# Mutating a nanobody against phage SPP1 gp17

The target is tail completion protein gp17 from Bacillus phage SPP1.

Target sequence: MTWKLASRALQKATVENLESYQPLMEMVNQVTESPGKDDPYPYVVIGDQSSTPFETKSSFGENITMDFHVWGGTTRAEAQDISSRVLEALTYKPLMFEGFTFVAKKLVLAQVITDTDGVTKHGIIKVRFTINNN

Starting nanobody, numbered sequentially: QLQLVESGGGLVQPGGSLRLSCEASGFTISEYSTGWYRQAPGKQRELVAFIFSSGRTEYADSVKGRFTISRDNAKNTVYLQMNSLRPEDTAIYYCAALIRVGDWIYDYWGKGTPVTVSS

The predicted pose of the binder on its target:
């Protein structure tokens, strides 16, 4: 029950931090969960989440890993720059959740690859969030 | 242990000024990013001003031109100078720092200092 509620609140908080960060929004056309087939690059997609519960003597919590995808950029360097702005947006403001306590963030993975078309750049960012359910 | 202690809040008339202080202990304030947040009764906590470790600053639109964040590294303290205060600025003001340990980033919060802007 509780880790499902934290996942929804976490997604809202991360989208708010991303969309309010002008250095990122100056480089991308949108941040979305579901891009349209013909939506113009570059954009950021909020990807899948996975959650692992934990317990302490006095509390119950979750480790939630979220994926962020950067699509587009004409060069690897541009895709890397957009990815850096995503990381900045997720870290320069503390995250605020109603009913939960945010504890920590960990960068799990950051990489830029070229898609199978040989042209399109794809940034993959995974961040783990540790949250107590209070 | 790491601590952030806010001070300088109080009662002030509209148009007045206050300076908030956030003194850090257990870590060096200039190595990390630090900011001020506020929470009015019945509302969500919101960003007011933020200073990156580099010294770059960001402000909420509602306070631009009236508030200034600054840092005194010798005193390990971050300040919020609040000028031209309005009743809408009434809130509890919190200091927060982003502490990096290895690959981890922790949000560390002070306990807050109340500010009331009222005739």
């Amino acid at each position: 029950m509780t880790w499902k509620l934290a996942s929804r609140a976490l997604q809202k908080a991360t989208v708010e931090n991303l969309e309010s960060y002008q250095p990122l929004m100056e480089m991308v056309n949108q941040v979305t969960e579901s891009p349209g087939k013909d939506d113009p690059y570059p954009y950021v997609v909020i990807g899948d989440q996975s959650s692992t519960p934990f317990e302490t003597k006095s509390s119950f919590g979750e480790n939630i890993t979220m994926d962020f995808h950067v699509w587009g950029g004409t060069t690897r360097a541009e895709a890397q720059d957009i990815s850096s702005r995503v990381l900045e947006a997720l870290t320069y403001k503390p995250l605020m959740f109603e009913g939960f306590t945010f504890v920590a963030k960990k960068l799990v993975l950051a990489q830029v690859i070229t898609d199978t078309d040989g042209v399109t750049k794809h940034g993959i960012i995974k961040v783990r969030f540790t949250i107590n359910n209070n | 242990q790491l601590q952030l202690v806010e001070s300088g809040g109080g009662l002030v008339q509209p148009g007045g000024s206050l300076r908030l202080s956030c003194e850090a202990s257990g870590f060096t304030i200039s190595e990390y990013s630090t900011g001020w947040y506020r929470q009015a009764p019945g509302k969500q906590r919101e960003l007011v001003a933020f200073i990156f470790s580099s010294g770059r600053t960001e402000y909420a639109d509602s306070v631009k031109g009236r508030f200034t964040i600054s840092r005194d590294n010798a005193k390990n303290t971050v300040y919020l100078q609040m000028n031209s205060l309005r009743p809408e600025d009434t809130a509890i003001y919190y200091c927060a720092a982003l502490i990096r340990v290895g690959d981890w980033i922790y949000d560390y919060w002070g306990k807050g200092t109340p500010v009331t802007v009222s005739s």

Nothing here is measured in a lab: every structure and every outcome is a computer prediction.

## Trial 1: Leu98→Tyr and Asp107→Glu

In the binder's CDR3 loop, Leu98 touches target Thr91, Tyr92 and Pro94. Binder Asp107 lies against target Pro94 and Phe102, hydrogen-bonds to Leu95's backbone and forms a salt bridge with Lys105. Is predicted binding better after these mutations, or not?

Result: It's worse, so the starting design remains the incumbent, the best so far. The mutant's placement is uncertain, and neither enlarged side chain can be blamed alone.

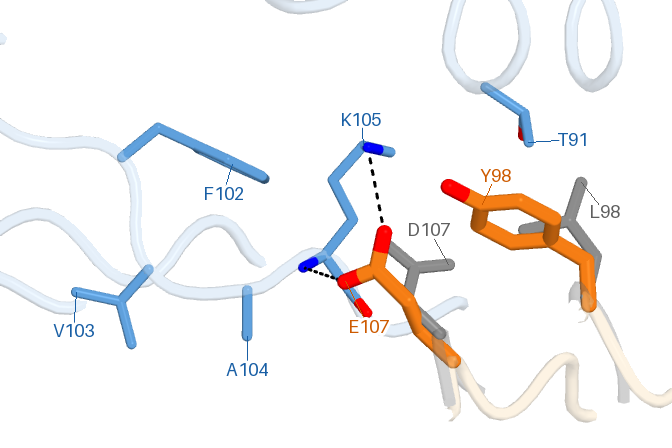
Leu98→Tyr and Asp107→Glu near target Thr91, Phe102 and Lys105, with the old binder overlaid on the new pose, old side chains gray, new ones orange and target residues blue. The close-ups each come from a single predicted structure, whose polar contacts are dashed; the text goes by what most predictions agree on, which may be fewer bonds.

## Trial 2: Arg100→Leu

Binder Arg100, in CDR3, makes no consistent target contact. Going by predicted binding, would you regret ordering leucine here?

Result: Not really; it's about unchanged, and the incumbent stays. The new contacts are uncertain, but the arginine seems dispensable.

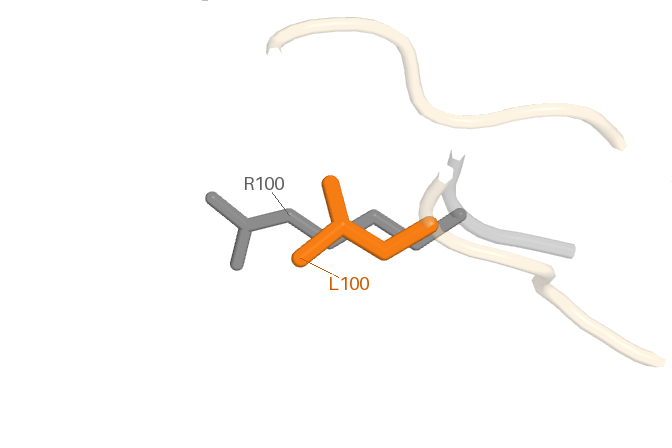
Arg100→Leu, with no target residue near enough to draw.

## Trial 3: Trp104→Asp and Ile105→Leu

In CDR3, binder Trp104 rests against target strand residues Ala104, Lys105 and Lys106, while binder Ile105 shares a backbone hydrogen bond with that Lys105. Does this pair help or hurt predicted binding?

Result: It hurts and is dropped. Without a reliable pose, contacts cannot explain the loss or assign it to either mutation.

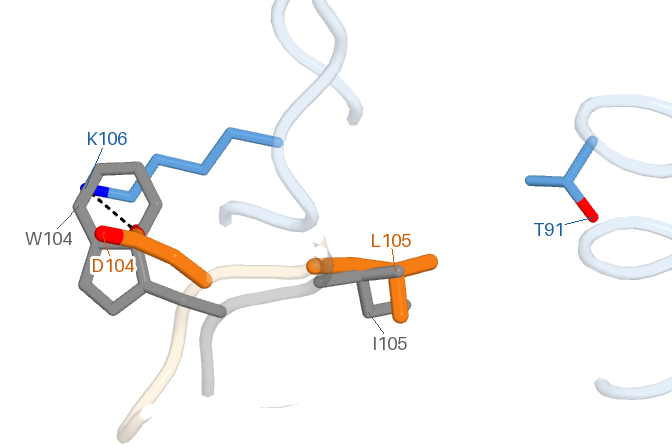
Trp104→Asp and Ile105→Leu near target Thr91 and Lys106, with the old binder overlaid on the new pose.

## Trial 4: Phe50→Tyr

Binder Phe50, in CDR2, leans on target loop residue Tyr92. Is modelled binding better after its ring gains a hydroxyl, or not?

Result: No better; it's about the same, and phenylalanine stays. The pose is too uncertain to show whether the hydroxyl finds a partner.

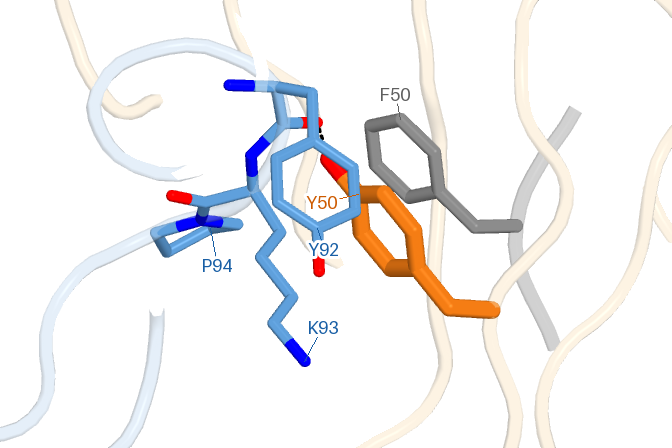
Phe50→Tyr beside target Tyr92, Lys93 and Pro94.

## Trial 5: Asp103→Met and Trp104→Glu

Binder Asp103, in CDR3, touches target Lys106, and its neighbor Trp104 spans target Ala104 through Lys106. Would you regret ordering this pair?

Result: Not really; predicted binding holds level, and the incumbent stands. No dependable pose emerges, but the tryptophan appears replaceable, at least alongside methionine.

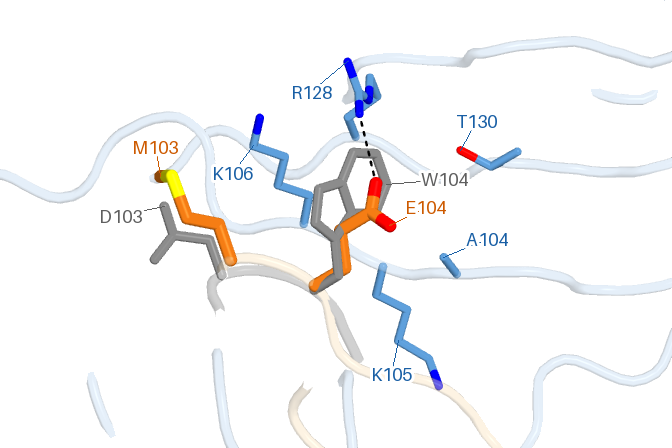
Asp103→Met and Trp104→Glu near target Ala104, Lys105 and Lys106.

## Trial 6: Arg56→Val and Asp103→Ser

Binder Arg56, in CDR2, grazes target Tyr21 and Pro23, while binder Asp103 meets target Lys106. Does removing both charges help or hurt predicted binding?

Result: Neither, so the pair is set aside. The binder's position is unclear, though neither charge looks essential.

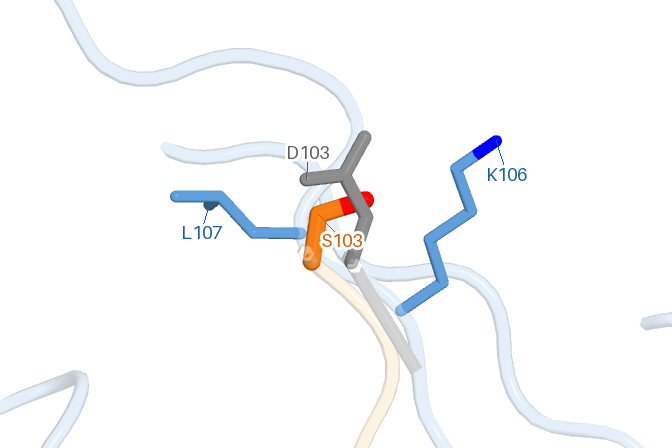
Asp103→Ser near target Lys106 and Leu107.

## Trial 7: Phe52→Pro

Binder Phe52, in CDR2, sits against target Tyr92. Is predicted binding better with a compact, rigid proline, or not?

Result: Better, yes, and this becomes the incumbent. Pro52 only brushes Tyr92, but binder Glu58 gains a hydrogen bond to that tyrosine and a salt bridge with target Lys93. Removing the bulky ring may let CDR2 settle differently against the target loop.

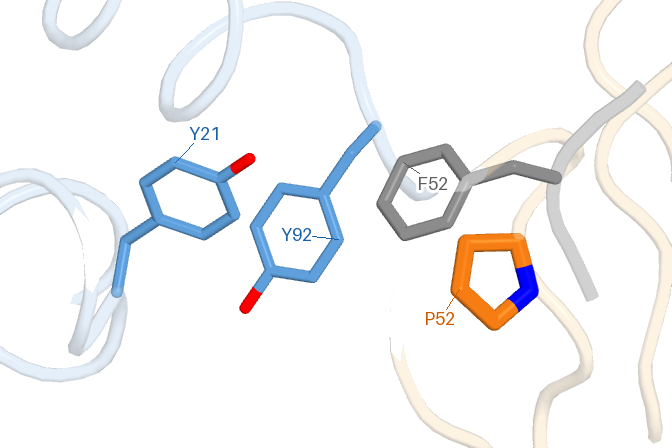
Phe52→Pro near target Tyr21 and Tyr92.

## Trial 8: Asp107→Leu

Binder Asp107 has its original contacts, plus a backbone-to-backbone hydrogen bond with target Val103. Would you regret ordering the similarly shaped but nonpolar leucine?

Result: Probably; predicted binding gets worse, and aspartate stays. Leucine keeps the Phe102 contact and Val103 bond but loses target Pro94, Leu95 and Lys105. In the binder framework, Gln44 gains contacts with target Gly99 and Asn133, while Tyr37 and Arg45 let go of target Met96, and Tyr37 of Pro94 too. The aspartate's polar bonds likely help hold the binder in register.

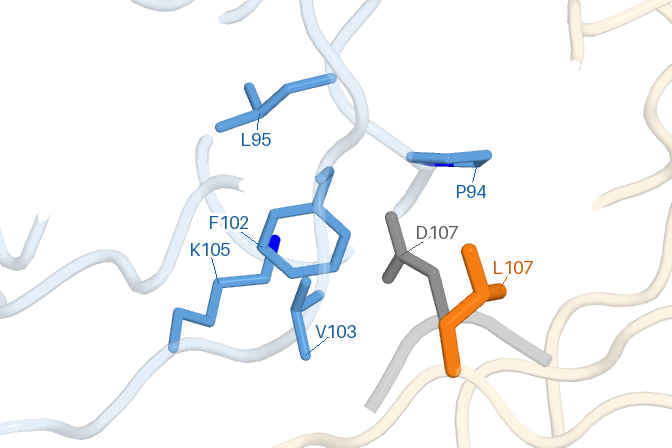
Asp107→Leu among target Pro94, Leu95, Phe102, Val103 and Lys105.

## Trial 9: Leu98→Val

Binder Leu98 now contacts target Tyr92, Lys93 and Pro94. Does shortening it to valine help or hurt modelled binding?

Result: It helps, and Val98 joins Pro52 in the incumbent. Valine gives up Tyr92 but keeps Lys93 and Pro94. A smaller hydrophobic side chain may fit this loop more comfortably, although the contacts alone don't explain the gain.

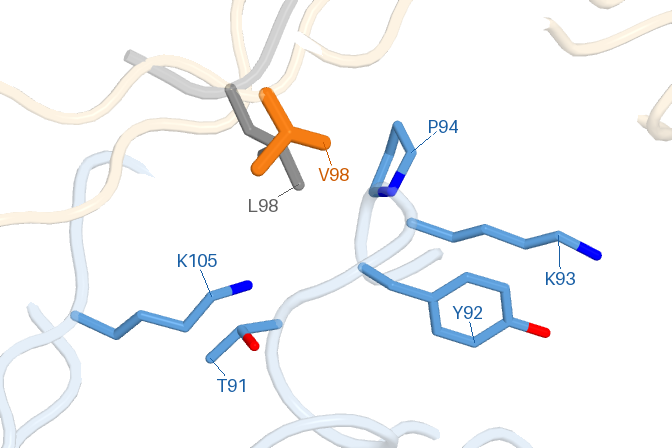
Leu98→Val beside target Tyr92, Lys93 and Pro94.

## Trial 10: Asp107→Val

Binder Asp107 still touches target Pro94 and Phe102 and bonds with Leu95's backbone and Lys105. Is predicted binding better with valine, or not?

Result: It's far worse, and the incumbent stays. Valine keeps the packing but loses the hydrogen bond and salt bridge, and binder Trp104 slips off target Lys105. New contacts from binder Tyr37, Pro52 and Arg56 don't compensate. As with leucine, the missing carboxylate is the likely cause.

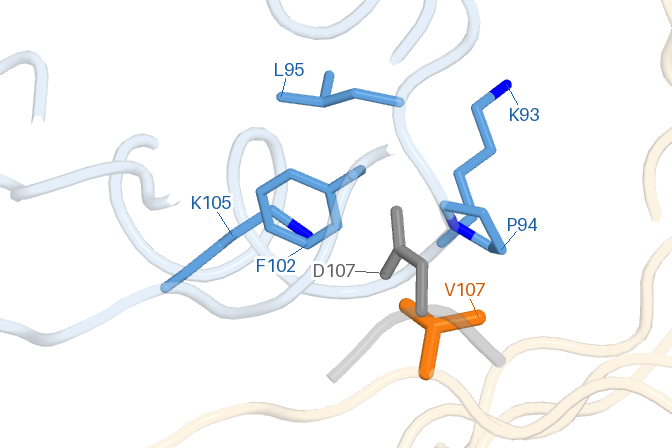
Asp107→Val among target Pro94, Leu95, Phe102 and Lys105.

## Trial 11: Phe50→Glu

Binder Phe50 now lies across target Tyr92, Lys93 and Pro94. Would you regret ordering a charged glutamate instead?

Result: Not really; expected binding is about unchanged, and the mutation isn't kept. Glu50 only skims Tyr92 and Lys93, and binder Glu58 loses its salt bridge. Gains elsewhere may offset this: binder Gln39 hydrogen-bonds to target Glu98, and binder Asp103 forms a salt bridge with target Lys106.

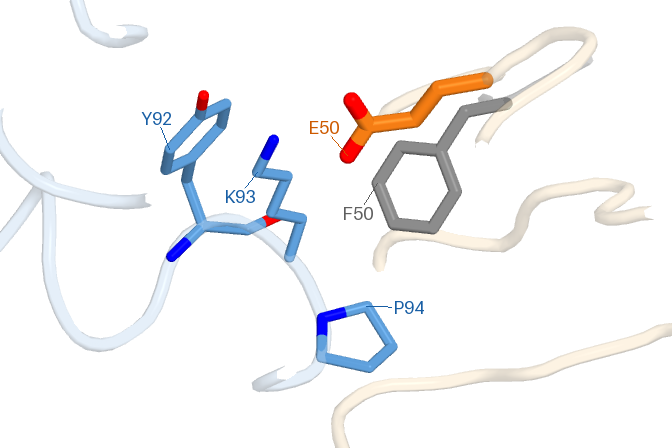
Phe50→Glu beside target Tyr92, Lys93 and Pro94.

## Trial 12: Phe50→Trp

Binder Phe50 again starts against target Tyr92, Lys93 and Pro94. Does a larger aromatic help or hurt predicted binding?

Result: It helps, and Trp50 enters the incumbent. Tryptophan preserves those contacts and adds a hydrogen bond to Tyr92's backbone. Its ring NH, a donor that phenylalanine lacks, plausibly explains the gain.

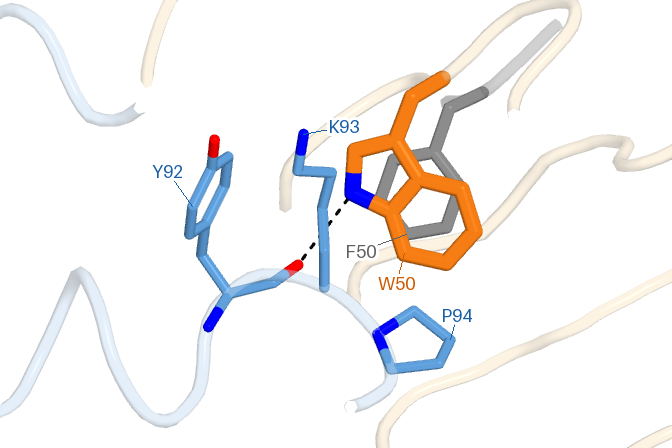
Phe50→Trp beside target Tyr92, Lys93 and Pro94.

## Trial 13: Glu58→Met and Trp104→Lys

Binder Glu58, in CDR2, forms a salt bridge with target Lys93, and binder Trp104 covers target Ala104 through Lys106. Is predicted binding better after both mutations, or not?

Result: Better, yes, and both carry forward. Met58 trades the salt bridge for packing against target Tyr92, which binder Trp50 stops leaning on. Binder Lys104 touches only target Ala104, while binder Asp103 gains a salt bridge with target Lys106. Either the new packing or the new charge pair could be responsible, so neither mutation earns sole credit.

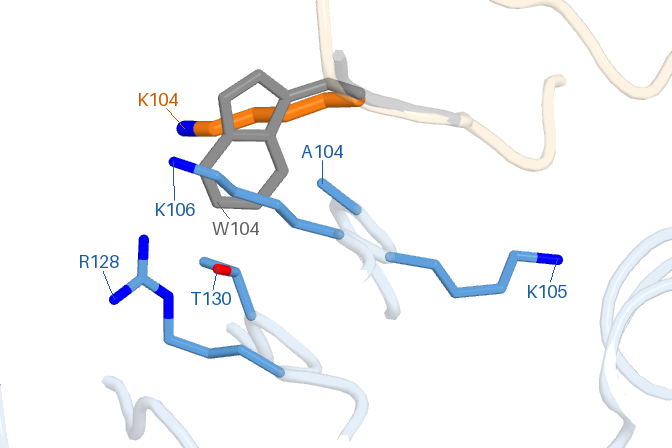
Trp104→Lys near target Ala104, Lys105 and Lys106.

## Trial 14: Ala96→Ile

Binder Ala96, at the base of CDR3, just reaches target Pro94. Would you regret ordering the bulkier isoleucine?

Result: Very probably; predicted binding gets far worse, and alanine stays. Isoleucine presses against Pro94, and binder Tyr37, Leu47 and Trp50 gain contacts along that loop. However, binder Ile105 loses its packing against target Lys105, and binder Asp107 its hydrogen bond to target Leu95. The added bulk may push CDR3 out of position.

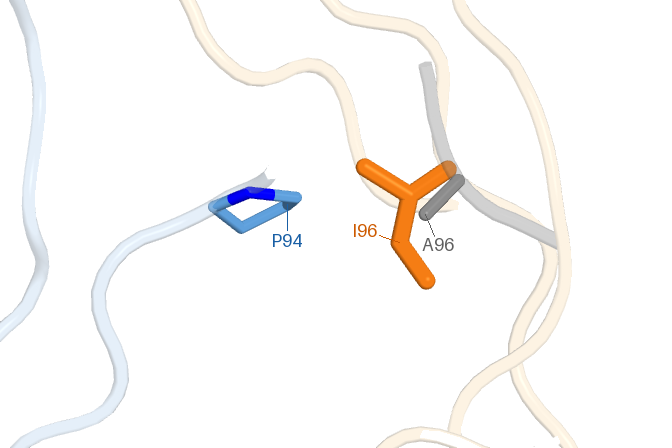
Ala96→Ile beside target Pro94.

## What this target wants from a binder

The best design comes from trial 13 and is predicted to bind far better than the start. It carries Phe50→Trp, Phe52→Pro, Glu58→Met, Leu98→Val and Trp104→Lys.

Final sequence: QLQLVESGGGLVQPGGSLRLSCEASGFTISEYSTGWYRQAPGKQRELVAWIPSSGRTMYADSVKGRFTISRDNAKNTVYLQMNSLRPEDTAIYYCAAVIRVGDKIYDYWGKGTPVTVSS

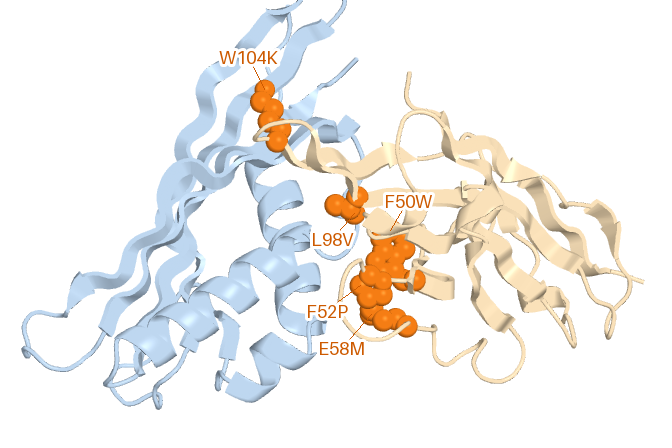
The final complex, with the target pale blue, the binder pale orange and the mutated side chains as orange spheres.

The predictions favor a binder that grips both the target's Tyr92–Met96 loop and its Phe102–Lys106 strand. Binder Asp107 links the two, bonding to the loop's Leu95 backbone and the strand's Lys105.

Against the loop, they favor mostly hydrophobic binder side chains of fitting size: a hydrogen-bonding tryptophan at 50, compact residues at 52, 96 and 98, and framework Tyr37, Arg45 and Trp109 around target Pro94 and Met96. Along the strand, binder Ile105 supplies a backbone hydrogen bond, Tyr106 aromatic packing and Asp103 a salt bridge, though that charge appears replaceable. Binder Met58 and Lys104 are supported only as a pair.

The predictions argue against nonpolar replacements for Asp107 and against extra bulk at binder position 96, even when these bring new contacts elsewhere.